# A nanobody against a Mesorhizobium DUF1330 protein

The target is a DUF1330 domain-containing protein from Mesorhizobium.

Target sequence: MHLFQILLPRADNDGRPFEREAFDRVKEELAARFDGVTAYLQAPAEGLWQKGADSAIDEIVIFEVMAEEVDLSDWCARRSELERRFRQDRVIIRYMPMALV

Starting nanobody (VHH), numbered sequentially along the chain: EVQLVESGGGLVKPGGSLRLSCAASGFTLSTYDMAWFRQAPGKEREFVSAIYLKGNTLYADSVKGRFTISRDNAKNSLYLQMNSLRAEDTAVYYCAASDVGLGDSQIDYWGQGTLVTVSS

Modelled complex:
Amino acid sequence: MHLFQILLPRADNDGRPFEREAFDRVKEELAARFDGVTAYLQAPAEGLWQKGADSAIDEIVIFEVMAEEVDLSDWCARRSELERRFRQDRVIIRYMPMALV
Amino acid sequence: EVQLVESGGGLVKPGGSLRLSCAASGFTLSTYDMAWFRQAPGKEREFVSAIYLKGNTLYADSVKGRFTISRDNAKNSLYLQMNSLRAEDTAVYYCAASDVGLGDSQIDYWGQGTLVTVSS
Repeated sequence: MHLFQILLPRADNDGRPFEREAFDRVKEELAARFDGVTAYLQAPAEGLWQKGADSAIDEIVIFEVMAEEVDLSDWCARRSELERRFRQDRVIIRYMPMALV
Repeated sequence: EVQLVESGGGLVKPGGSLRLSCAASGFTLSTYDMAWFRQAPGKEREFVSAIYLKGNTLYADSVKGRFTISRDNAKNSLYLQMNSLRAEDTAVYYCAASDVGLGDSQIDYWGQGTLVTVSS
């Protein structure tokens, strides 16, 4: 069993937040292929006290999925497509072995 | 050999309804993620709705509650029921299919489009 994490920026390179629909599409695409998709927002502690569009620059949306197999060719293709979709030079996808109690 | 053919577009008054159809040939529609996109004059193509492999659906905020995506595997067809139409819904509507995800670069097949005009 492996845990995969996909790290996507909340805002584009110009600091404009992506629309919520963009993340909803990622979530539903993953849900169609994996069981149990969790998405959450990770932000620096300093950023939590600021309101407005500037606070989104440092925020990361993290998608987590669990899979028995590691299909690297599939995950590499997914990473490349997400890099194009979110206009990023590099999207981080990382995975680790895990077990459920 | 693979084709997606949209139909059902036309002229309709604000508040009216249309039902778009997309007939698939050359592949089995139920093995693909299916979506509707639209492009208004002078604008980029935008996501409208999707129905994914497990039957889960997604709608753009601008159409949620007014549009309904569905598919009929026996007819190998995708549908979009469009209710409470507004002028801003005027666009060419495209059917799209992908077996890996609905990112723009992952779309395997696009239809030719069907024009919907919402005007008084």

All structures and effects on binding here are computed, reflecting a model's assessment of the interface and no measurement.

## CDR2 and the base of CDR3

What happens when the binder's Leu58 goes to Tyr? In the starting design, this CDR2 leucine rests against the target's helical residues Asp24, Arg25 and Glu28. Predicted binding is stronger, and the variant becomes the incumbent, the design on which further edits are made.

Tyr58 keeps those neighbours, reaches the target's Glu21 and forms a hydrogen bond with Asp24. A broad ring with a polar tip probably suits this charged surface better than leucine does. Elsewhere, the binder's Val100 meets the target's Ala77, and its Gly103 gains a backbone hydrogen bond to the target's Glu81. The binder's Phe47 loses touch with Glu21, while its Lys64 no longer sits near the like charge of the target's Arg20.

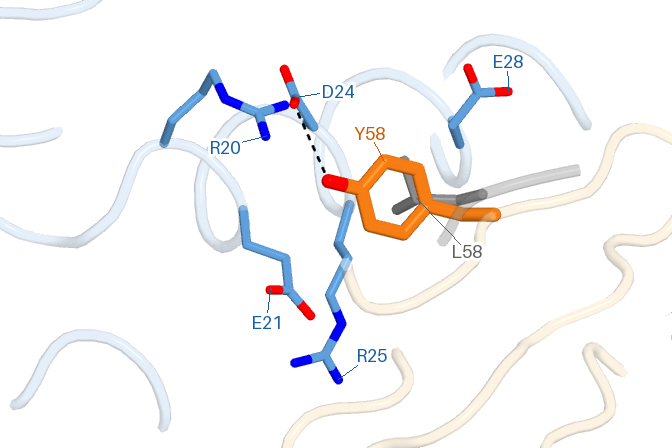
Leu58 to Tyr, with the old side chain in gray, the new one in orange and the target's Arg20, Glu21, Asp24, Arg25 and Glu28 in blue. In every panel, a dashed line is a polar contact in that particular model; only those that persist from model to model count as bonds in the text.

What does Ser98 to Tyr do at the base of the binder's CDR3? The serine only grazes the target's Arg33. Predicted binding is about the same, so the incumbent stays. The nanobody, however, is modelled in a different pose, with Tyr98 against the target's Arg10 and Pro17. The tie therefore says little about whether a ring fits here in the original arrangement.

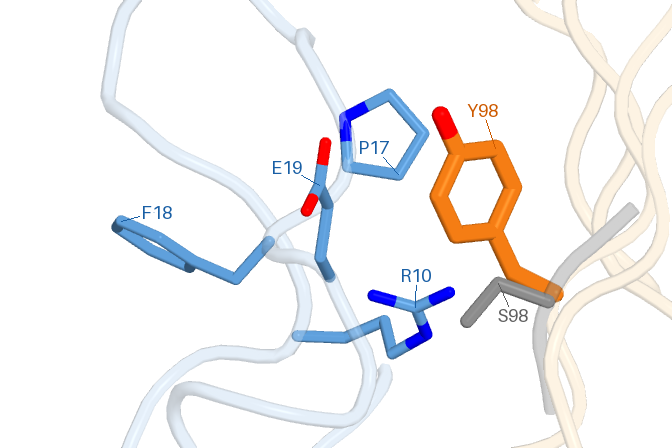
Ser98 to Tyr near the target's Arg10, Pro17, Phe18 and Glu19, with the old binder laid onto the new pose.

How about Ser98 to Glu? This puts a negative charge where the binder's serine brushes the target's Arg33. The variant is a far poorer predicted binder and is dropped. It has no reliable placement on the target, so contacts cannot explain the result. One possibility is that an extra acid is unwelcome near the target's Glu81.

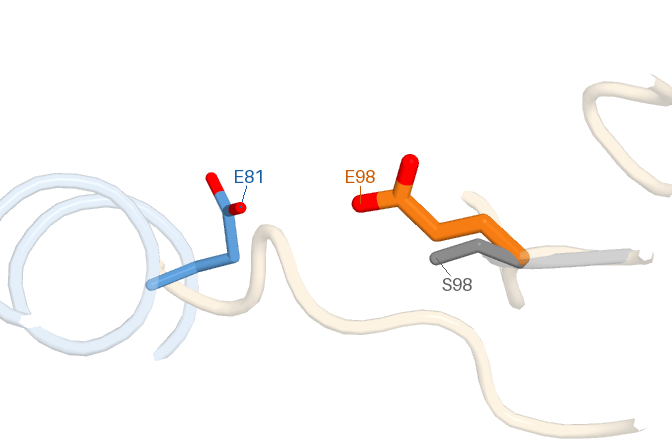
Ser98 to Glu, laid onto the earlier design's pose, with the target's Glu81.

## CDR2 and CDR3 against the target's helices

Does Leu53 to Ile, a change of shape alone, make a difference? This leucine in the binder's CDR2 leans on the target's Arg33. The edit gives a better predicted binder, and Ile53 joins Tyr58 in the incumbent. Isoleucine retains Arg33 and also touches the target's Ala32. Moving the branch closer to the backbone seems to improve the fit against the alanine's methyl group and the hydrocarbon stem of the arginine.

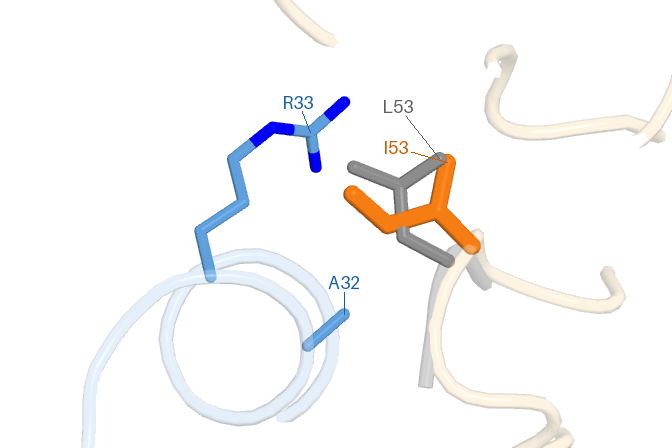
Leu53 to Ile beside the target's Ala32 and Arg33.

What about Ile53 to Val? The binder's isoleucine lies against the target's Ala32 and Arg33, and valine offers the same early branch with one carbon fewer. Predicted binding is weaker, so Ile53 stays. Valine touches the same residues, and the binder's Val100 even picks up the target's Arg78, which leaves the loss unexplained by contacts. The shorter side chain may simply fill the space less completely.

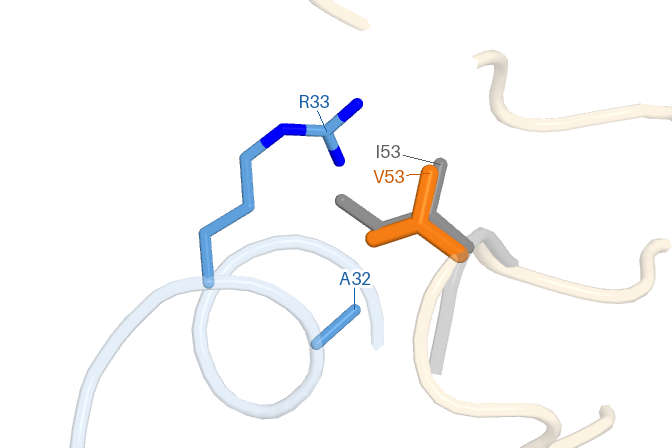
Ile53 to Val beside the target's Ala32 and Arg33.

How does the binder's CDR3 respond to Gly101 to Phe? The glycine makes only glancing contact with the target's Glu29, Glu81 and Arg85. Predicted binding becomes much weaker, and the glycine is kept. No dependable pose emerges for the variant. A phenyl ring may have no room among those charged side chains, or the loop may need a backbone shape that glycine adopts more easily than other residues.

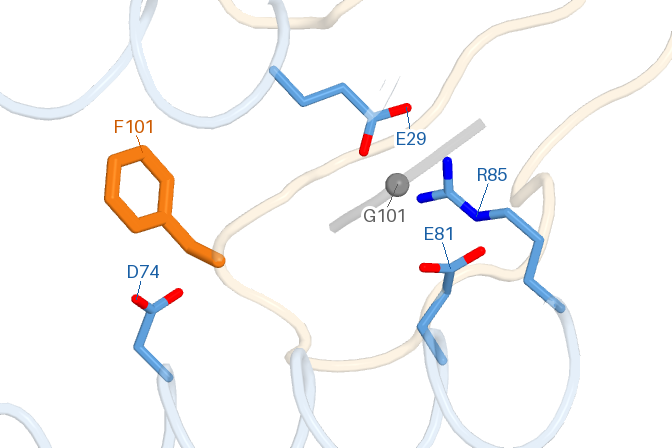
Gly101 to Phe, laid onto the earlier design's pose, among the target's Glu29, Asp74, Glu81 and Arg85.

What follows from Tyr58 to Asn? The binder's tyrosine spans the target's Glu21, Asp24, Arg25 and Glu28, with a hydrogen bond to Asp24. The result is a far poorer predicted binder, and Tyr58 remains. The variant cannot be positioned with confidence. Asparagine can form hydrogen bonds too, but it is probably too short to cover the stretch of helix that the ring does.

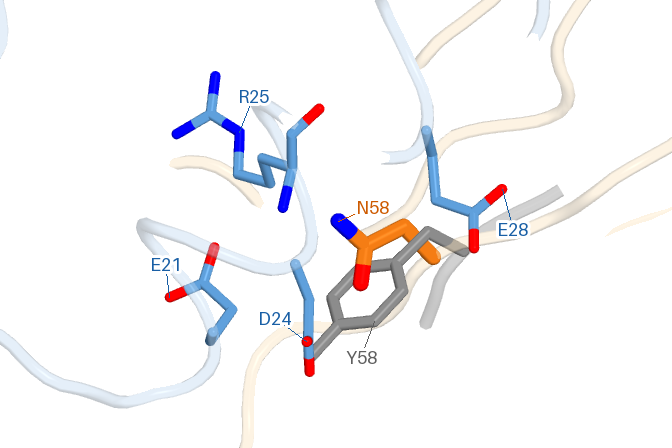
Tyr58 to Asn with the target's Glu21, Asp24, Arg25 and Glu28.

And Gln106 to Ser, in the binder's CDR3? The glutamine sits against the target's Glu81 and Arg84. Predicted binding is stronger, and the incumbent now carries Ser106 along with Ile53 and Tyr58.

Serine stays in contact with Glu81 and forms hydrogen bonds to both Glu81 and Arg84. A hydroxyl can donate to an acid and accept from an arginine, and the short side chain appears to hold it at a suitable distance. The binder's framework residue Asp61 also settles against the target's Glu21, gaining a backbone hydrogen bond but bringing like charges together.

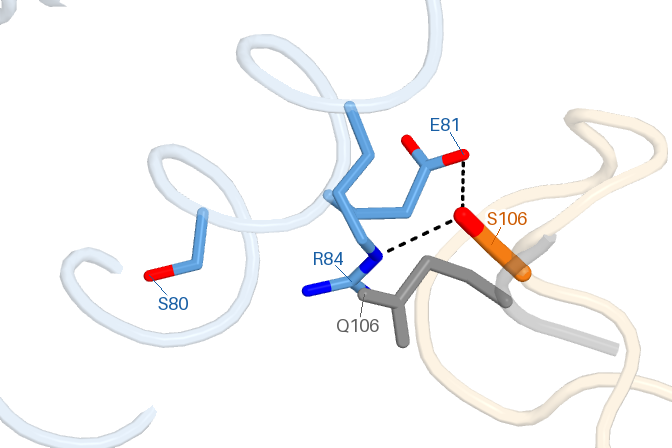
Gln106 to Ser with the target's Ser80, Glu81 and Arg84.

## CDR2 along the target's Glu21 to Arg33 stretch

What is the effect of Tyr52 to Asp? This ring in the binder's CDR2 lies across the target's Glu28, Glu29 and Ala32. Predicted binding is far weaker, and the edit is set aside. With no trustworthy pose to inspect, the likely explanation comes from chemistry: aspartate gives up the ring's broad surface and would bring a negative charge close to the target's glutamates.

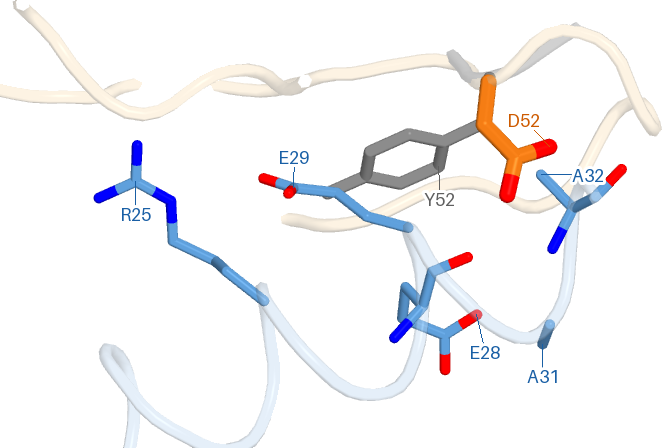
Tyr52 to Asp, laid onto the earlier design's pose, with the target's Arg25, Glu28, Glu29, Ala31 and Ala32.

How does Tyr58 to Arg fare? The binder's tyrosine touches the target's acidic Glu21, Asp24 and Glu28, as well as its basic Arg25. This variant is a much poorer predicted binder, so the incumbent holds. No convincing complex is found. Although arginine could in principle pair with the acids, it would also approach Arg25, and its flexible chain may be a poor substitute for a rigid aromatic ring.

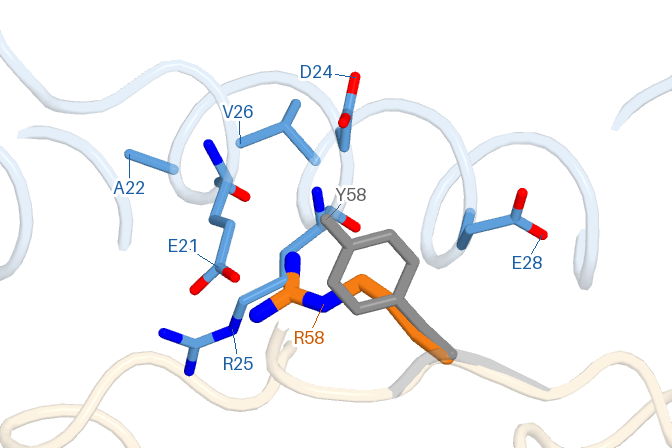
Tyr58 to Arg, laid onto the earlier design's pose, with target residues including Glu21, Asp24, Arg25 and Glu28.

What comes of Lys54 to Tyr? In the incumbent, the binder's lysine hydrogen-bonds to the backbone of the target's Ala31 and rests on Ala32. Predicted binding weakens sharply, and Lys54 is retained. The variant's pose is too uncertain to read. Lysine may suit this spot because exposed carbonyls near the end of a helix favor a positive donor, and because the target's Asp35, its salt-bridge partner in the starting design, is nearby.

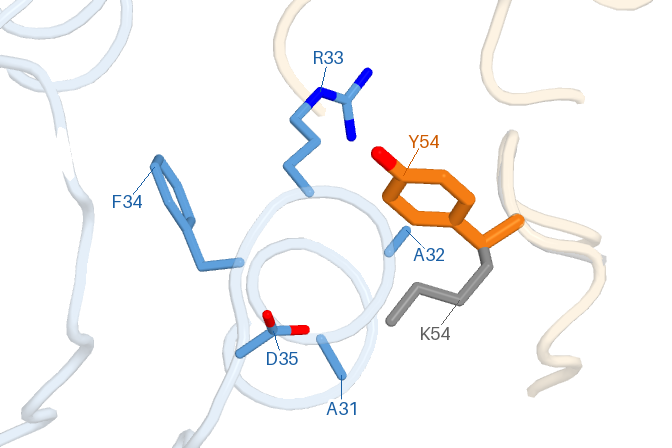
Lys54 to Tyr, laid onto the earlier design's pose, with the target's Ala31 through Asp35.

With Ser106 now in the binder, what does Ile53 to Val do? The isoleucine still contacts the target's Ala32 and Arg33. Valine again makes a poorer predicted binder and is not adopted. It reaches the same target residues, so the contacts offer no explanation. Seeing the loss in both backgrounds does support the idea that isoleucine's extra carbon adds useful packing.

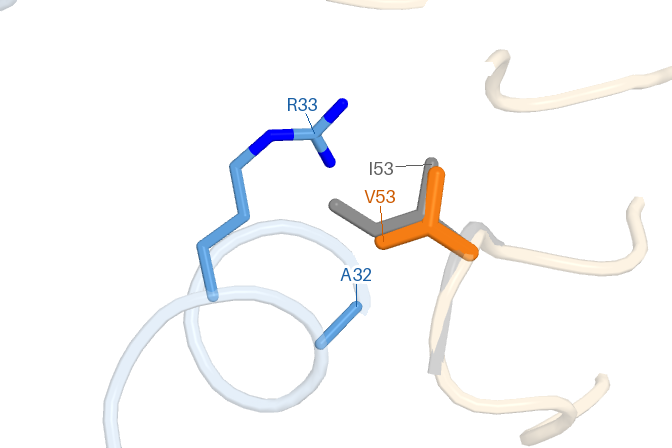
Ile53 to Val next to the target's Ala32 and Arg33.

What if the side chain grows instead, with Ile53 to Tyr? The edit places a ring where the binder's isoleucine meets the target's Ala32 and Arg33. Predicted binding is far weaker, leaving the incumbent as it is. The variant finds no credible position on the target. Tyrosine is plausibly too bulky here, which together with the valine result suggests a narrow preference in size.

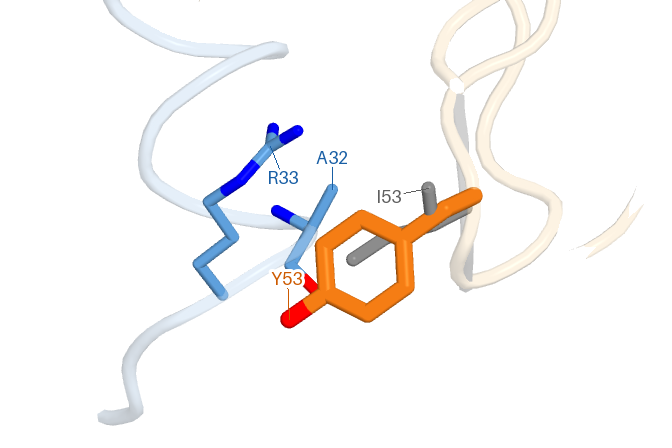
Ile53 to Tyr, laid onto the earlier design's pose, with the target's Ala32 and Arg33.

## The rim and the CDR2 face

Does Ser105 to Trp change anything? This serine in the binder's CDR3 only skims the target's Arg84. The variant is a poorer predicted binder, so Ser105 stays. Tryptophan can stack against arginine, but here its contact with Arg84 is as marginal as the serine's. The contacts do not account for the loss, though the large ring may make the loop's bound shape less favorable.

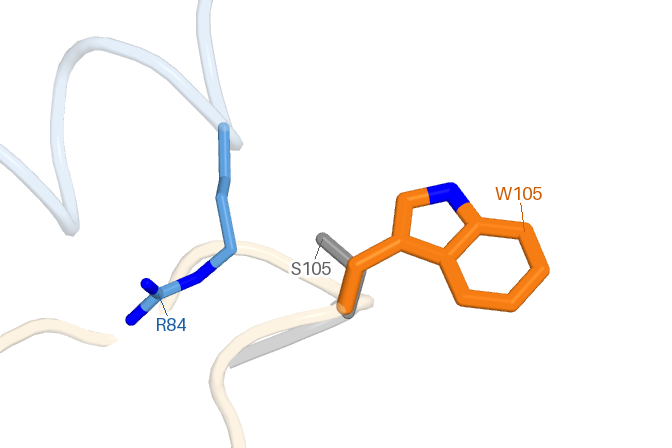
Ser105 to Trp near the target's Arg84.

What does a charge do in the case of Ile53 to Glu? The binder's isoleucine sits on the target's Ala32 and positively charged Arg33. Predicted binding is much weaker, and the isoleucine is kept.

Glu53 hardly reaches either residue and forms no salt bridge with Arg33. Hydrogen bonds involving backbone atoms also disappear: from the binder's Lys54 to the target's Ala31, from its Asn56 to the target's Glu28, and from its Asp61 to the target's Glu21. A well-fitted hydrophobic residue at position 53 may thus help seat the surrounding segment on the helix.

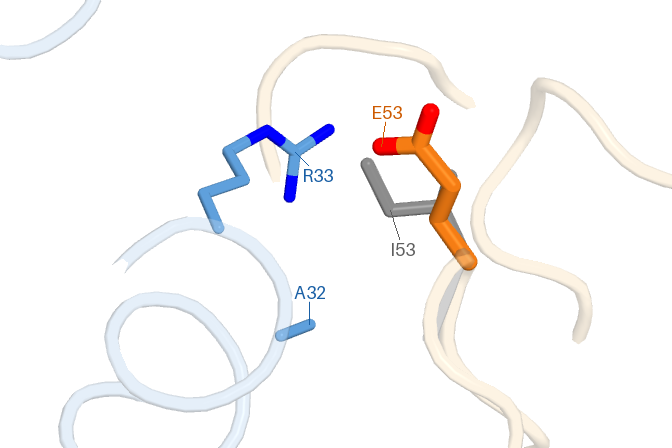
Ile53 to Glu beside the target's Ala32 and Arg33.

How does Tyr58 to Asn behave once the binder carries Ser106? The tyrosine still covers the target's Glu21, Asp24, Arg25 and Glu28 and hydrogen-bonds to Asp24. Predicted binding is weaker, though by less than before, and Tyr58 stays. This time there is a pose to examine. Asn58 hydrogen-bonds to the backbone of Asp24 and touches Arg25 and Glu28, but it loses Glu21, consistent with the ring's reach being important.

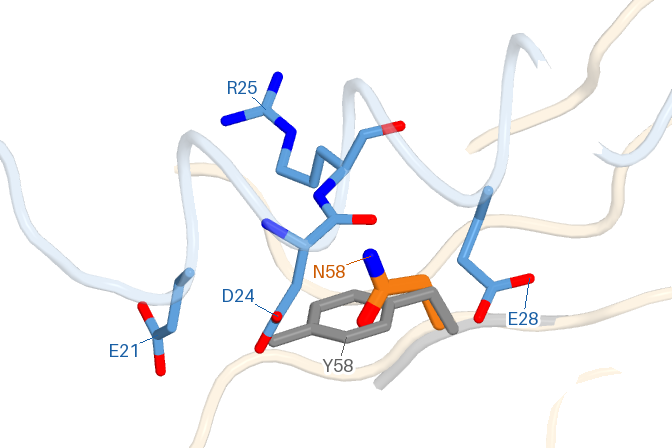
Tyr58 to Asn alongside the target's Glu21, Asp24, Arg25 and Glu28.

What happens next door, with Thr57 to His? The binder's threonine has only faint contact with the target's Glu28. Predicted binding is essentially unchanged, and the incumbent keeps Thr57. Histidine makes similarly little contact with Glu28, so this side chain probably contributes little to the interface despite lying between residues that do.

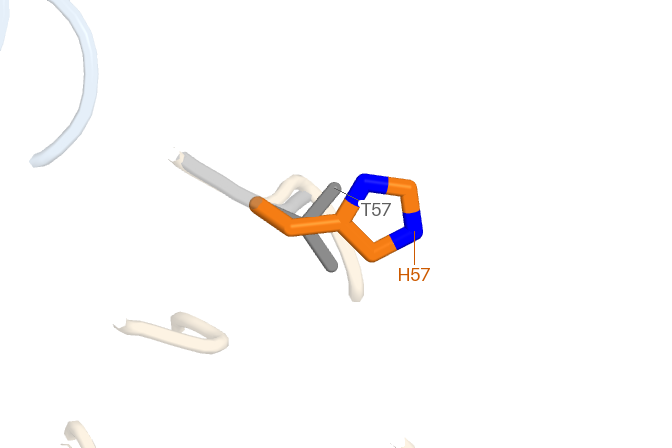
Thr57 to His, with no target residue close enough to be drawn.

## The interface as a whole

The best design combines Leu53 to Ile, Leu58 to Tyr and Gln106 to Ser. It is a far better predicted binder than the starting nanobody, and its interface is modelled with moderate confidence.

Final sequence: EVQLVESGGGLVKPGGSLRLSCAASGFTLSTYDMAWFRQAPGKEREFVSAIYIKGNTYYADSVKGRFTISRDNAKNSLYLQMNSLRAEDTAVYYCAASDVGLGDSSIDYWGQGTLVTVSS

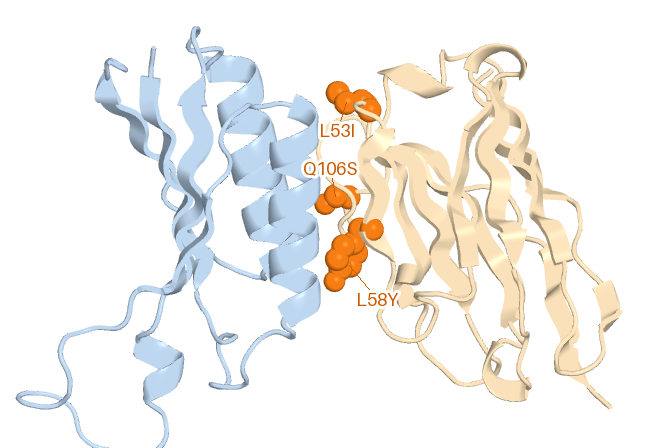
The whole final complex, with the target in pale blue, the binder in pale orange and the side chains that differ from the start as orange spheres.

The predictions favor a binder whose CDR2 fits closely along the target's helix from Glu21 to Arg33. Although that surface is rich in charge, the preferred residues at binder positions 52 and 58 are tyrosines, which lie across several side chains, with Tyr58 adding a hydrogen bond to the target's Asp24. Position 53 does best with a medium-sized hydrophobic residue, isoleucine ahead of leucine or valine. The binder's Lys54 and Asn56 supply hydrogen bonds to the helix backbone, and its Asp33 forms a salt bridge with the target's Arg33, though Asn56 and Asp33 are untested.

In CDR3, the predictions favor glycine at position 101 and a small hydroxyl at 106 to link the target's Glu81 and Arg84. Much of the loop's remaining contact comes through backbone hydrogen bonds at the binder's Asp99, Leu102 and Gly103.

The edits to avoid, on these predictions, are acids at binder positions 52, 53 and 98, arginine or asparagine at 58, and large aromatic rings at 53, 54, 101 and 105. An opposite charge nearby on the target is not enough reason to give up a side chain that already fits.